Mutations on a minibinder for (4S)-4-hydroxy-5-phosphonooxypentane-2,3-dione isomerase

The target is (4S)-4-hydroxy-5-phosphonooxypentane-2,3-dione isomerase from Actinomycetes, and the binder is a 79-residue minibinder.

Target sequence: MYTLFVMLDVHADRVDEFLDAITVNATASLRDEPGCLAFDVHRDAENPTRFYLYEIYADEDAFRVAHRGAPHYARWQDAAKRCVVDGSHRNTFAHPVHLGGTAATG

Starting binder sequence: SRAERGRRELRRAARAGDVERLVRLLAPFLPPEYAERFAFRLIAKAREDEDEMVRFAVKGMRAAAKTPEQRRHLRRFDR

Predicted complex (target, then binder):
Amino acid sequence: MYTLFVMLDVHADRVDEFLDAITVNATASLRDEPGCLAFDVHRDAENPTRFYLYEIYADEDAFRVAHRGAPHYARWQDAAKRCVVDGSHRNTFAHPVHLGGTAATG
Amino acid sequence: SRAERGRRELRRAARAGDVERLVRLLAPFLPPEYAERFAFRLIAKAREDEDEMVRFAVKGMRAAAKTPEQRRHLRRFDR
Repeated sequence: MYTLFVMLDVHADRVDEFLDAITVNATASLRDEPGCLAFDVHRDAENPTRFYLYEIYADEDAFRVAHRGAPHYARWQDAAKRCVVDGSHRNTFAHPVHLGGTAATG
Repeated sequence: SRAERGRRELRRAARAGDVERLVRLLAPFLPPEYAERFAFRLIAKAREDEDEMVRFAVKGMRAAAKTPEQRRHLRRFDR
């Protein structure tokens, strides 16, 4: 499994456009990518123009090839050029060591 | 074949909305919480198109199958 943490700053007058675009990208990723296991969008608790993405893929190629090659990713990139503050985008890649918080499965 | 039988099992479980059965079929490939999330996605897709749901499930299993044991389990669903 392959994890991506993203931090973004969004232009104050573009937040609604950003939220629409990222919601479309997250929804399409979960709907159309068998290798997209999680795509969660978070708003900073104190800074209303800072956002965090938490994405999990089945492997690195599920991210690098399938996700980045999807038409919804290209549409997201176009929206990001308008909405995201230049130079604020930071990606952190990881592998899960422990995934907690599930109830017992039957 | 084995693969056809496994695909029929996926189809039956998704058609029935049987989350627990889908989680058991996915358990060799995914941690429990992600297997459950994936199972709900398969049930929703099966309402639209069962054949596409099966193709989607097998592609997800294929992407997740890394160990020799997981690849053996994959043969129950994928040629």

The structures here are computed, and so is every call on whether a mutation raises, lowers or preserves binding; nothing was measured.

Round 1. The mutation is A63→Y, on the binder's helix 4. The starting design has no dependable modelled pose, so what A63 touches is unclear. Does A63→Y weaken or strengthen binding to the target?
Prediction: It strengthens. The new design becomes the incumbent, the best so far. Y63 lies against target residues G35 and A62. A likely reason is size: a broad aromatic ring can cover a surface that alanine's single methyl cannot.

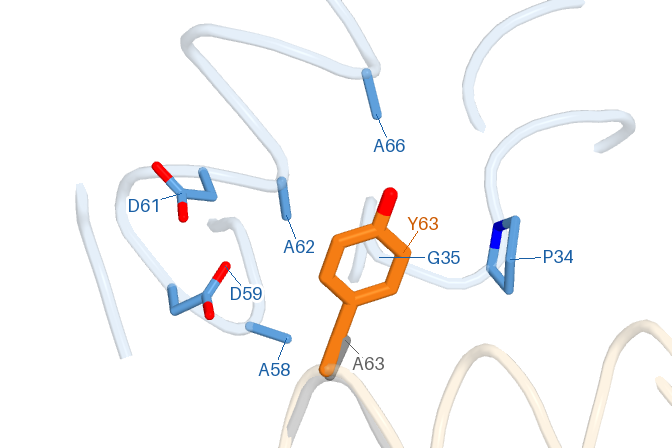
Round 1, A63→Y: old side chain in gray, new one in orange, and target residues in blue, including P34, G35, A58 and A62. Dashes in these pictures mark polar contacts in a single prediction; the text follows the consensus of the predictions, so the two can differ.

Round 2. Next door on helix 4, A64→V. In the incumbent, A64 makes only light contact with the target's A58. Any predicted binding benefit from A64→V?
Prediction: None. It's a liability, and the incumbent stays. V64 still only grazes A58. Nearby, the binder's Y63 gains contact with P34 while its F38 loses it. The extra bulk buys no new contact of its own, and may simply fit poorly here.

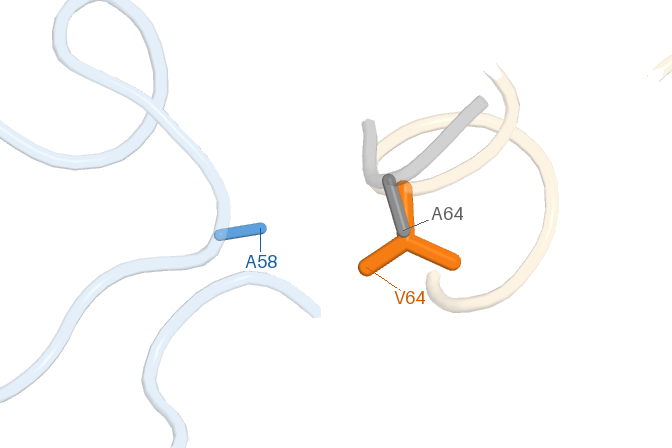
Round 2, A64→V beside the target's A58.

Round 3. Two mutations come together: E33→A on helix 3 and K59→E on helix 4. E33 lightly touches the target's G100, G101 and T102, while K59 rests on P34. Can the pair be regarded as beneficial for engagement of the target?
Prediction: No, it is inconsequential, so the incumbent stays. A33 still brushes G100 and G101, with A103 in place of T102, and E59 still rests on P34. The contacts barely move, which fits a flat result.

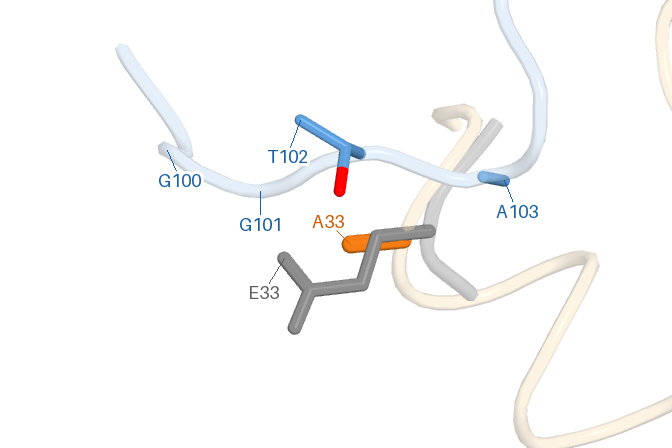
Round 3, showing E33→A near the target's G100, G101, T102 and A103.

Round 4. G60→S on helix 4 is paired with K66→Y in the loop after it. G60 lightly touches P34. K66 packs against D59 and forms a salt bridge with it. What's the binding verdict on G60→S with K66→Y?
Prediction: Unfavorable, with much weaker binding. The incumbent stays. The variant has no dependable pose, so its new contacts can't be read. Tyrosine has no positive charge to offer D59, which may be part of the loss, though the two mutations can't be separated.

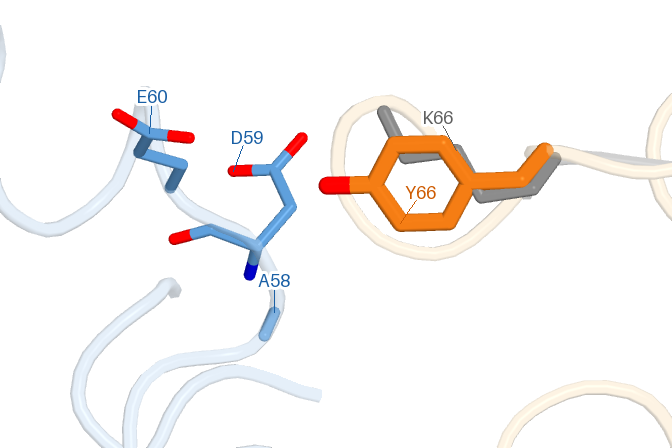
Round 4, showing K66→Y laid onto the earlier design's pose, near the target's A58, D59 and E60.

Round 5. E33→Q on helix 3 joins G60→T on helix 4. As before, E33 brushes G100, G101 and T102, and G60 brushes P34. Does this pair give the binder better predicted affinity than the incumbent has?
Prediction: Yes, better affinity, and this design becomes the incumbent. Q33 hydrogen-bonds to the backbone of G100. T60 hydrogen-bonds to the backbone of P34 and packs on it too. The binder's Y34 also gains a hydrogen bond to the target's Y54, and Y63 reaches P34 as F38 leaves it. Both new side chains are polar and uncharged, which probably suits exposed backbone, but the credit is shared.

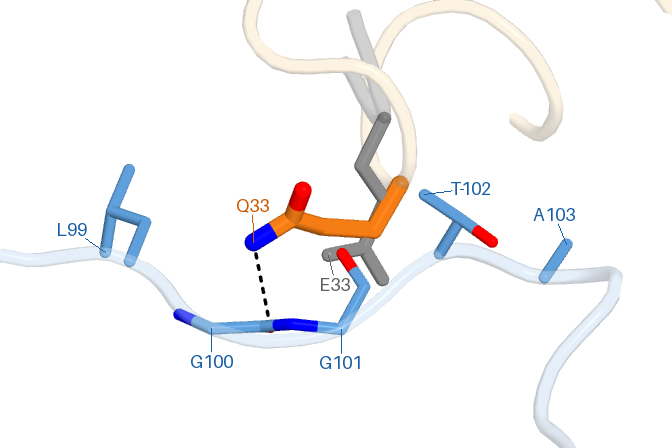
Round 5, showing E33→Q near the target's L99, G100, G101, T102 and A103.

Round 6. P31→N, in the loop before helix 3, comes with E36→P within that helix. P31 packs against M1 and L99, and E36 against A103. Pick the right word for this variant's predicted binding: stronger or weaker?
Prediction: Weaker, by a wide margin. The incumbent stays. No dependable pose emerges. Proline inside a helix tends to disrupt it, and that alone could upset helix 3; the loss of P31's nonpolar surface may also matter.

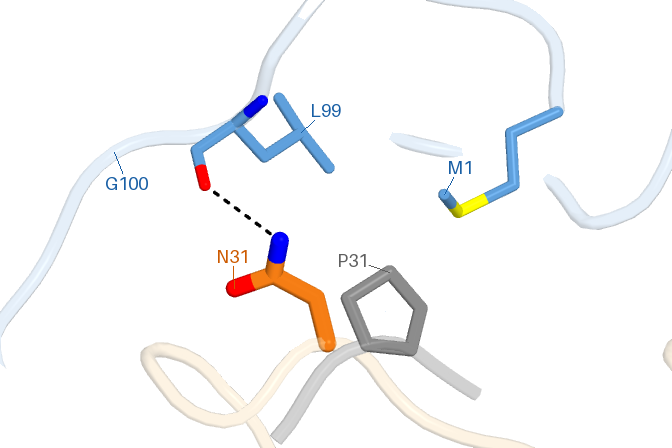
Round 6, showing P31→N near the target's M1, L99 and G100.

Round 7. L30→Y sits in the loop before helix 3, and A64→S on helix 4. L30 packs on the target's L37; A64 grazes A58. Does the pair weaken or strengthen binding to the target?
Prediction: It weakens, and the incumbent stays. Y30 still covers L37, and S64 grazes L37 as well as A58. The costs lie elsewhere: Y34 swaps its bond to Y54 for one to D40 and leaves M1, and the binder's R41 loses its hydrogen bond to the backbone of the target's L30. The larger, more polar tyrosine may disturb these neighbors, but A64→S could contribute.

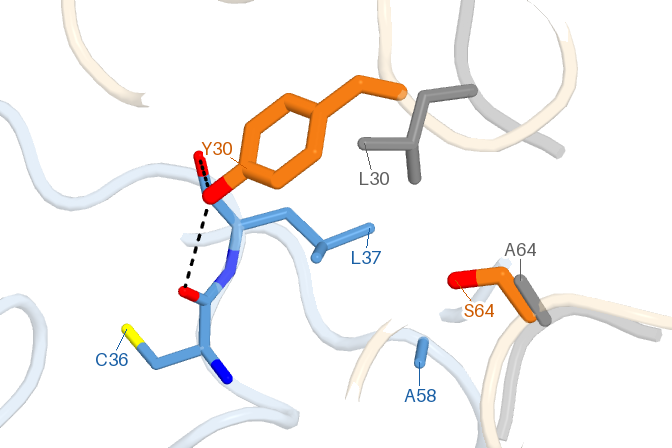
Round 7, L30→Y and A64→S near the target's C36, L37 and A58.

Round 8. Two helix 3 phenylalanines change: F38→M and F40→R. Neither holds a steady target contact in the incumbent. Any predicted binding benefit from the pair?
Prediction: Yes, a benefit, and the design becomes the incumbent. M38 lightly touches P34, C36 and L37, while R40 touches nothing steadily. Y34 loses its hydrogen bond to Y54. Methionine's flexible, nonpolar chain plausibly suits that patch, though R40's share is unknown.

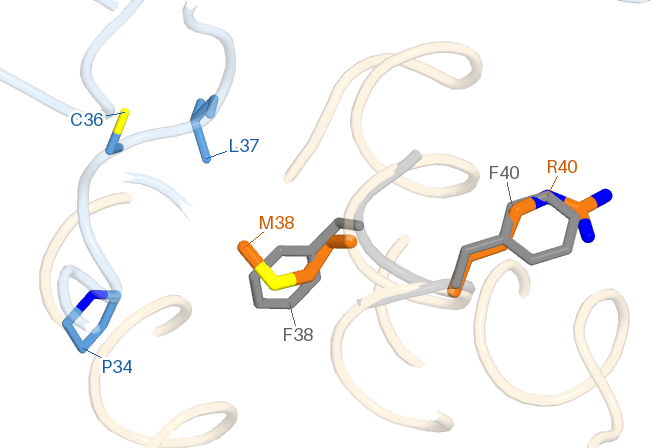
Round 8, F38→M and F40→R near the target's P34, C36 and L37.

Round 9. V23→A on helix 2 and D78→R near the chain's end both fall at positions without steady target contact. Can they be regarded as beneficial for engagement of the target?
Prediction: No, they are inconsequential, and the incumbent stays. Neither new residue makes steady contact. Y34 drops A38 and Y63 drops A58, with no predicted net cost. Positions this far from the target have little direct influence.

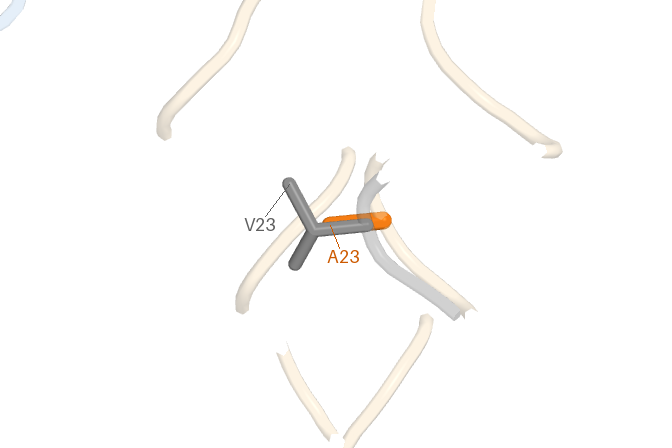
Round 9, showing V23→A, with no target residue close enough to be drawn.

Round 10. R24→E on helix 2 is combined with K45→R on helix 3. R24 has no steady contact; K45 hydrogen-bonds to the backbone of the target's R31. What's the binding verdict on this pair?
Prediction: Unfavorable, with weaker binding. The incumbent stays. R45 keeps the bond to R31, and E24 touches nothing steadily, so the contacts don't explain the drop.

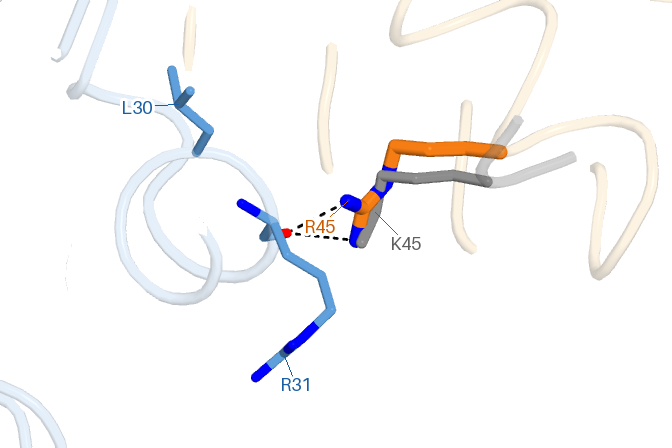
Round 10, showing K45→R near the target's L30 and R31.

Round 11. L30→Y is tried again, now with M38→L on helix 3. L30 packs on L37, and M38 lightly touches P34, C36 and L37. Does this variant have better predicted affinity than the incumbent?
Prediction: No, much poorer affinity, so the incumbent stays. Y30 still packs on L37, but L38 has no steady contact. Y34 loses A38, F56 loses R31, and T60 loses its backbone bond to P34. Leucine is a shorter, stiffer side chain than methionine, which may explain the lost touch at 38, but not how the blame divides.

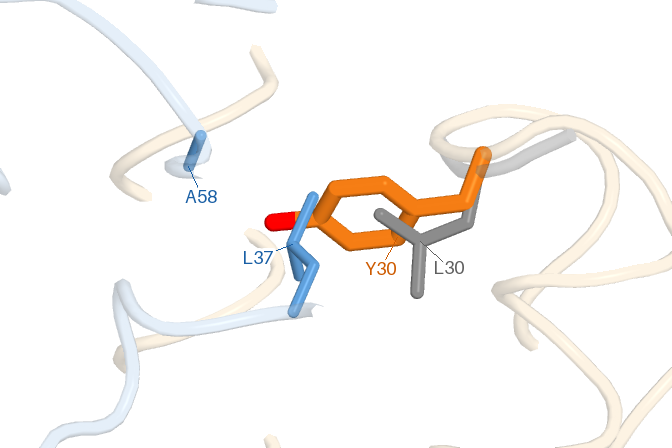
Round 11, showing L30→Y near the target's L37 and A58.

Round 12. Q33→R and K45→L both fall on helix 3. Q33 hydrogen-bonds to the backbone of G100, and K45 to that of R31. Pick the right word for the variant's predicted binding: stronger or weaker?
Prediction: Weaker, by a large step. The incumbent stays. R33 keeps the bond to G100, but L45 has no steady contact. Leucine's side chain cannot hydrogen-bond, so losing the link to R31 is a plausible cause, though R33 is not cleared.

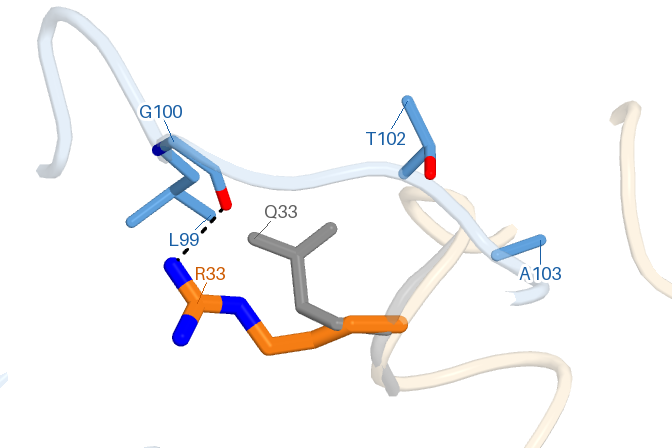
Round 12, showing Q33→R near the target's L99, G100, T102 and A103.

Round 13. On helix 4, F56→I and K59→R. F56 spreads over R31, D32, E33 and P34, and K59 rests on P34. Does the pair weaken or strengthen binding to the target?
Prediction: It weakens, severely, and the incumbent stays. The variant has no dependable pose. Isoleucine is smaller than phenylalanine and has no ring, so it probably covers less of that four-residue stretch; K59→R is not separated from it.

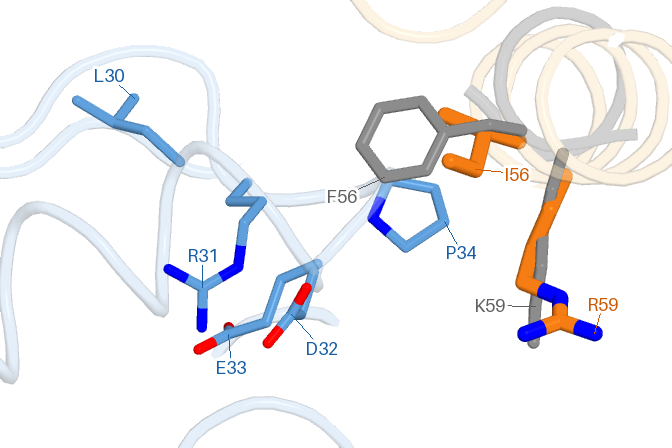
Round 13, F56→I and K59→R near the target's L30, R31, D32, E33 and P34.

Round 14. Y34→F on helix 3 comes with T60→F on helix 4. Y34 packs on M1, L37, A38 and I56; T60 bonds to the backbone of P34 and packs on it. Any predicted binding benefit from the pair?
Prediction: No benefit, no harm, and the incumbent stays. F34 keeps M1, L37 and I56 and exchanges A38 for L99. F60 packs on P34 and L37 but loses the backbone bond. Elsewhere P31 leaves L99, F56 leaves R31, and R37 loses its salt bridge with D40. Added nonpolar contact may be offsetting lost polar contact.

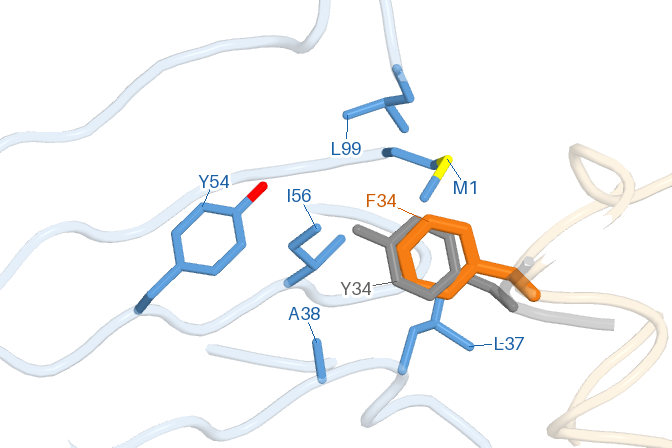
Round 14, showing Y34→F near the target's M1, L37, A38, Y54, I56 and L99.

Round 15. T60→G and Y63→A both trim helix 4. T60 bonds to and packs on P34, while Y63 covers P34, G35, A58 and A62. Can the pair be regarded as beneficial for engagement of the target?
Prediction: No, it is strongly detrimental, and the incumbent stays. G60 only grazes P34, and A63 only grazes A58 and D59. With both side chains cut back, the helix probably has too little left to cover this patch.

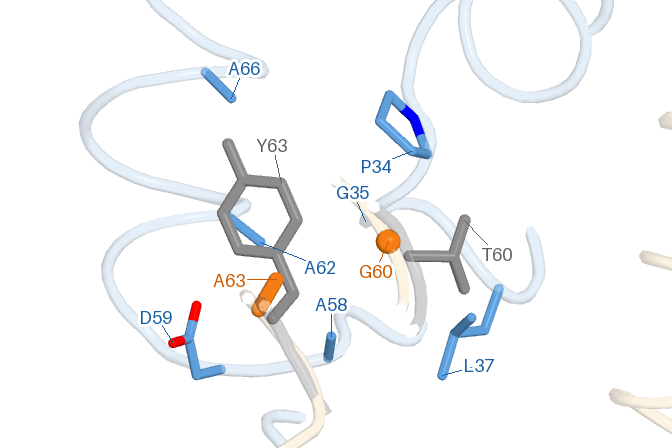
Round 15, T60→G and Y63→A near the target's P34, G35, L37, A58 and A62.

Round 16. Y34→F returns, this time with Y63→I on helix 4. Y34 packs on M1, L37, A38 and I56; Y63 on P34, G35, A58 and A62. What's the binding verdict on the pair?
Prediction: Favorable, with stronger binding, and the design becomes the incumbent. F34 holds M1, A38 and I56 and adds L99. I63 makes fewer contacts, keeping P34 and A58. Both changes remove a hydroxyl from largely nonpolar surroundings, which may help, but they arrive together.

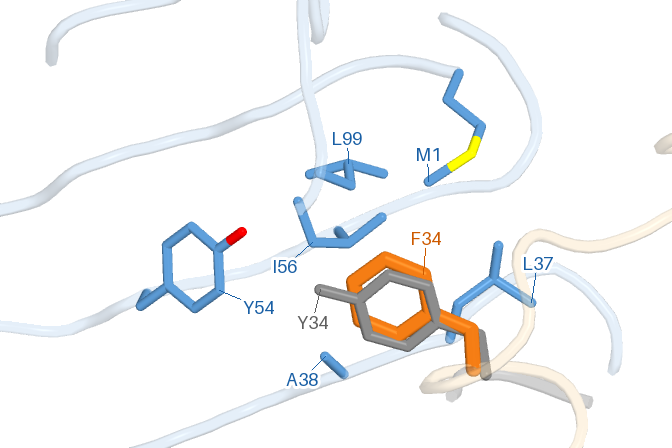
Round 16, showing Y34→F near the target's M1, L37, A38, Y54, I56 and L99.

Round 17. E36→D on helix 3 and K66→H in the loop after helix 4. E36 has no steady contact; K66 packs on D59 and forms a salt bridge with it. Does this pair give the binder better predicted affinity than the incumbent has?
Prediction: No, poorer affinity, so the incumbent stays. D36 grazes A104. H66 hydrogen-bonds to the backbone of A58 but gives up D59. Histidine is mostly uncharged at neutral pH, so it is probably a weaker partner for an acid than lysine.

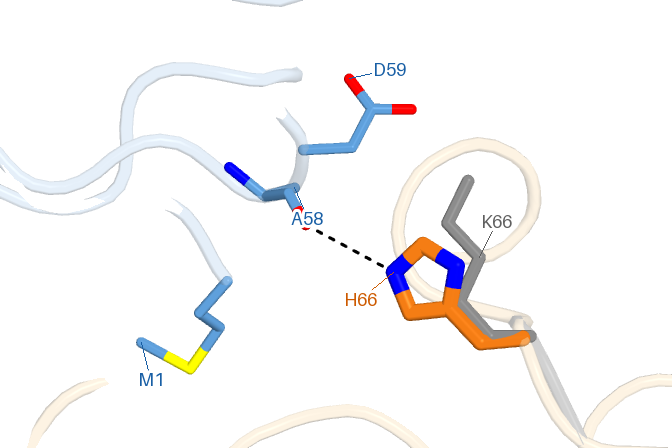
Round 17, showing K66→H near the target's M1, A58 and D59.

The overall best is the design from round 16. It carries E33→Q, Y34→F, F38→M, F40→R, G60→T and A63→I, and is predicted to bind far better than the start, now with a confident pose.

Final binder sequence: SRAERGRRELRRAARAGDVERLVRLLAPFLPPQFAERMARRLIAKAREDEDEMVRFAVKTMRIAAKTPEQRRHLRRFDR

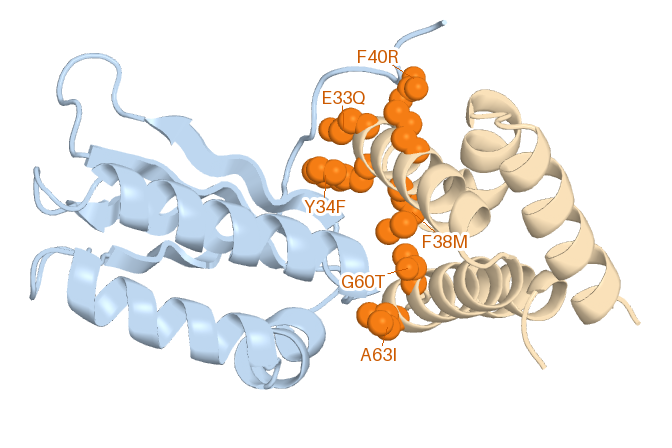
The whole final complex, target in pale blue and binder in pale orange, with the side chains that differ from the start as orange spheres.

What does this target want from a binder? The predictions favor a nonpolar core ringed by a few well-placed polar groups. On helix 3, position 34 suits an aromatic ring against M1, A38, I56 and L99. On helix 4, position 56 holds a phenylalanine over R31 to P34, and its one replacement, made alongside another, did badly. Position 63 wants nonpolar bulk: tyrosine beat alanine on its own, and isoleucine fared well in company. In the loop, L30 and P31 cover L37, M1 and L99, and every variant that changed them was predicted to be worse, always with a second mutation present.

The polar ring matters too. Q33 and T60 reach the backbone of G100 and P34, K45 reaches that of R31, and K66 pairs with D59. R37 and R41, never mutated here, pair with D40 and bond to the backbone of L30 and C36. Threonine at 60 looks good but not essential, since phenylalanine there came out level alongside Y34→F.

The predictions advise against adding bulk at 64, where valine alone lost ground, and against replacing K66, since both variants there did worse. They also caution against leucine at 45, proline at 36 and small residues at 60 and 63 together, though each of those warnings comes from paired mutations.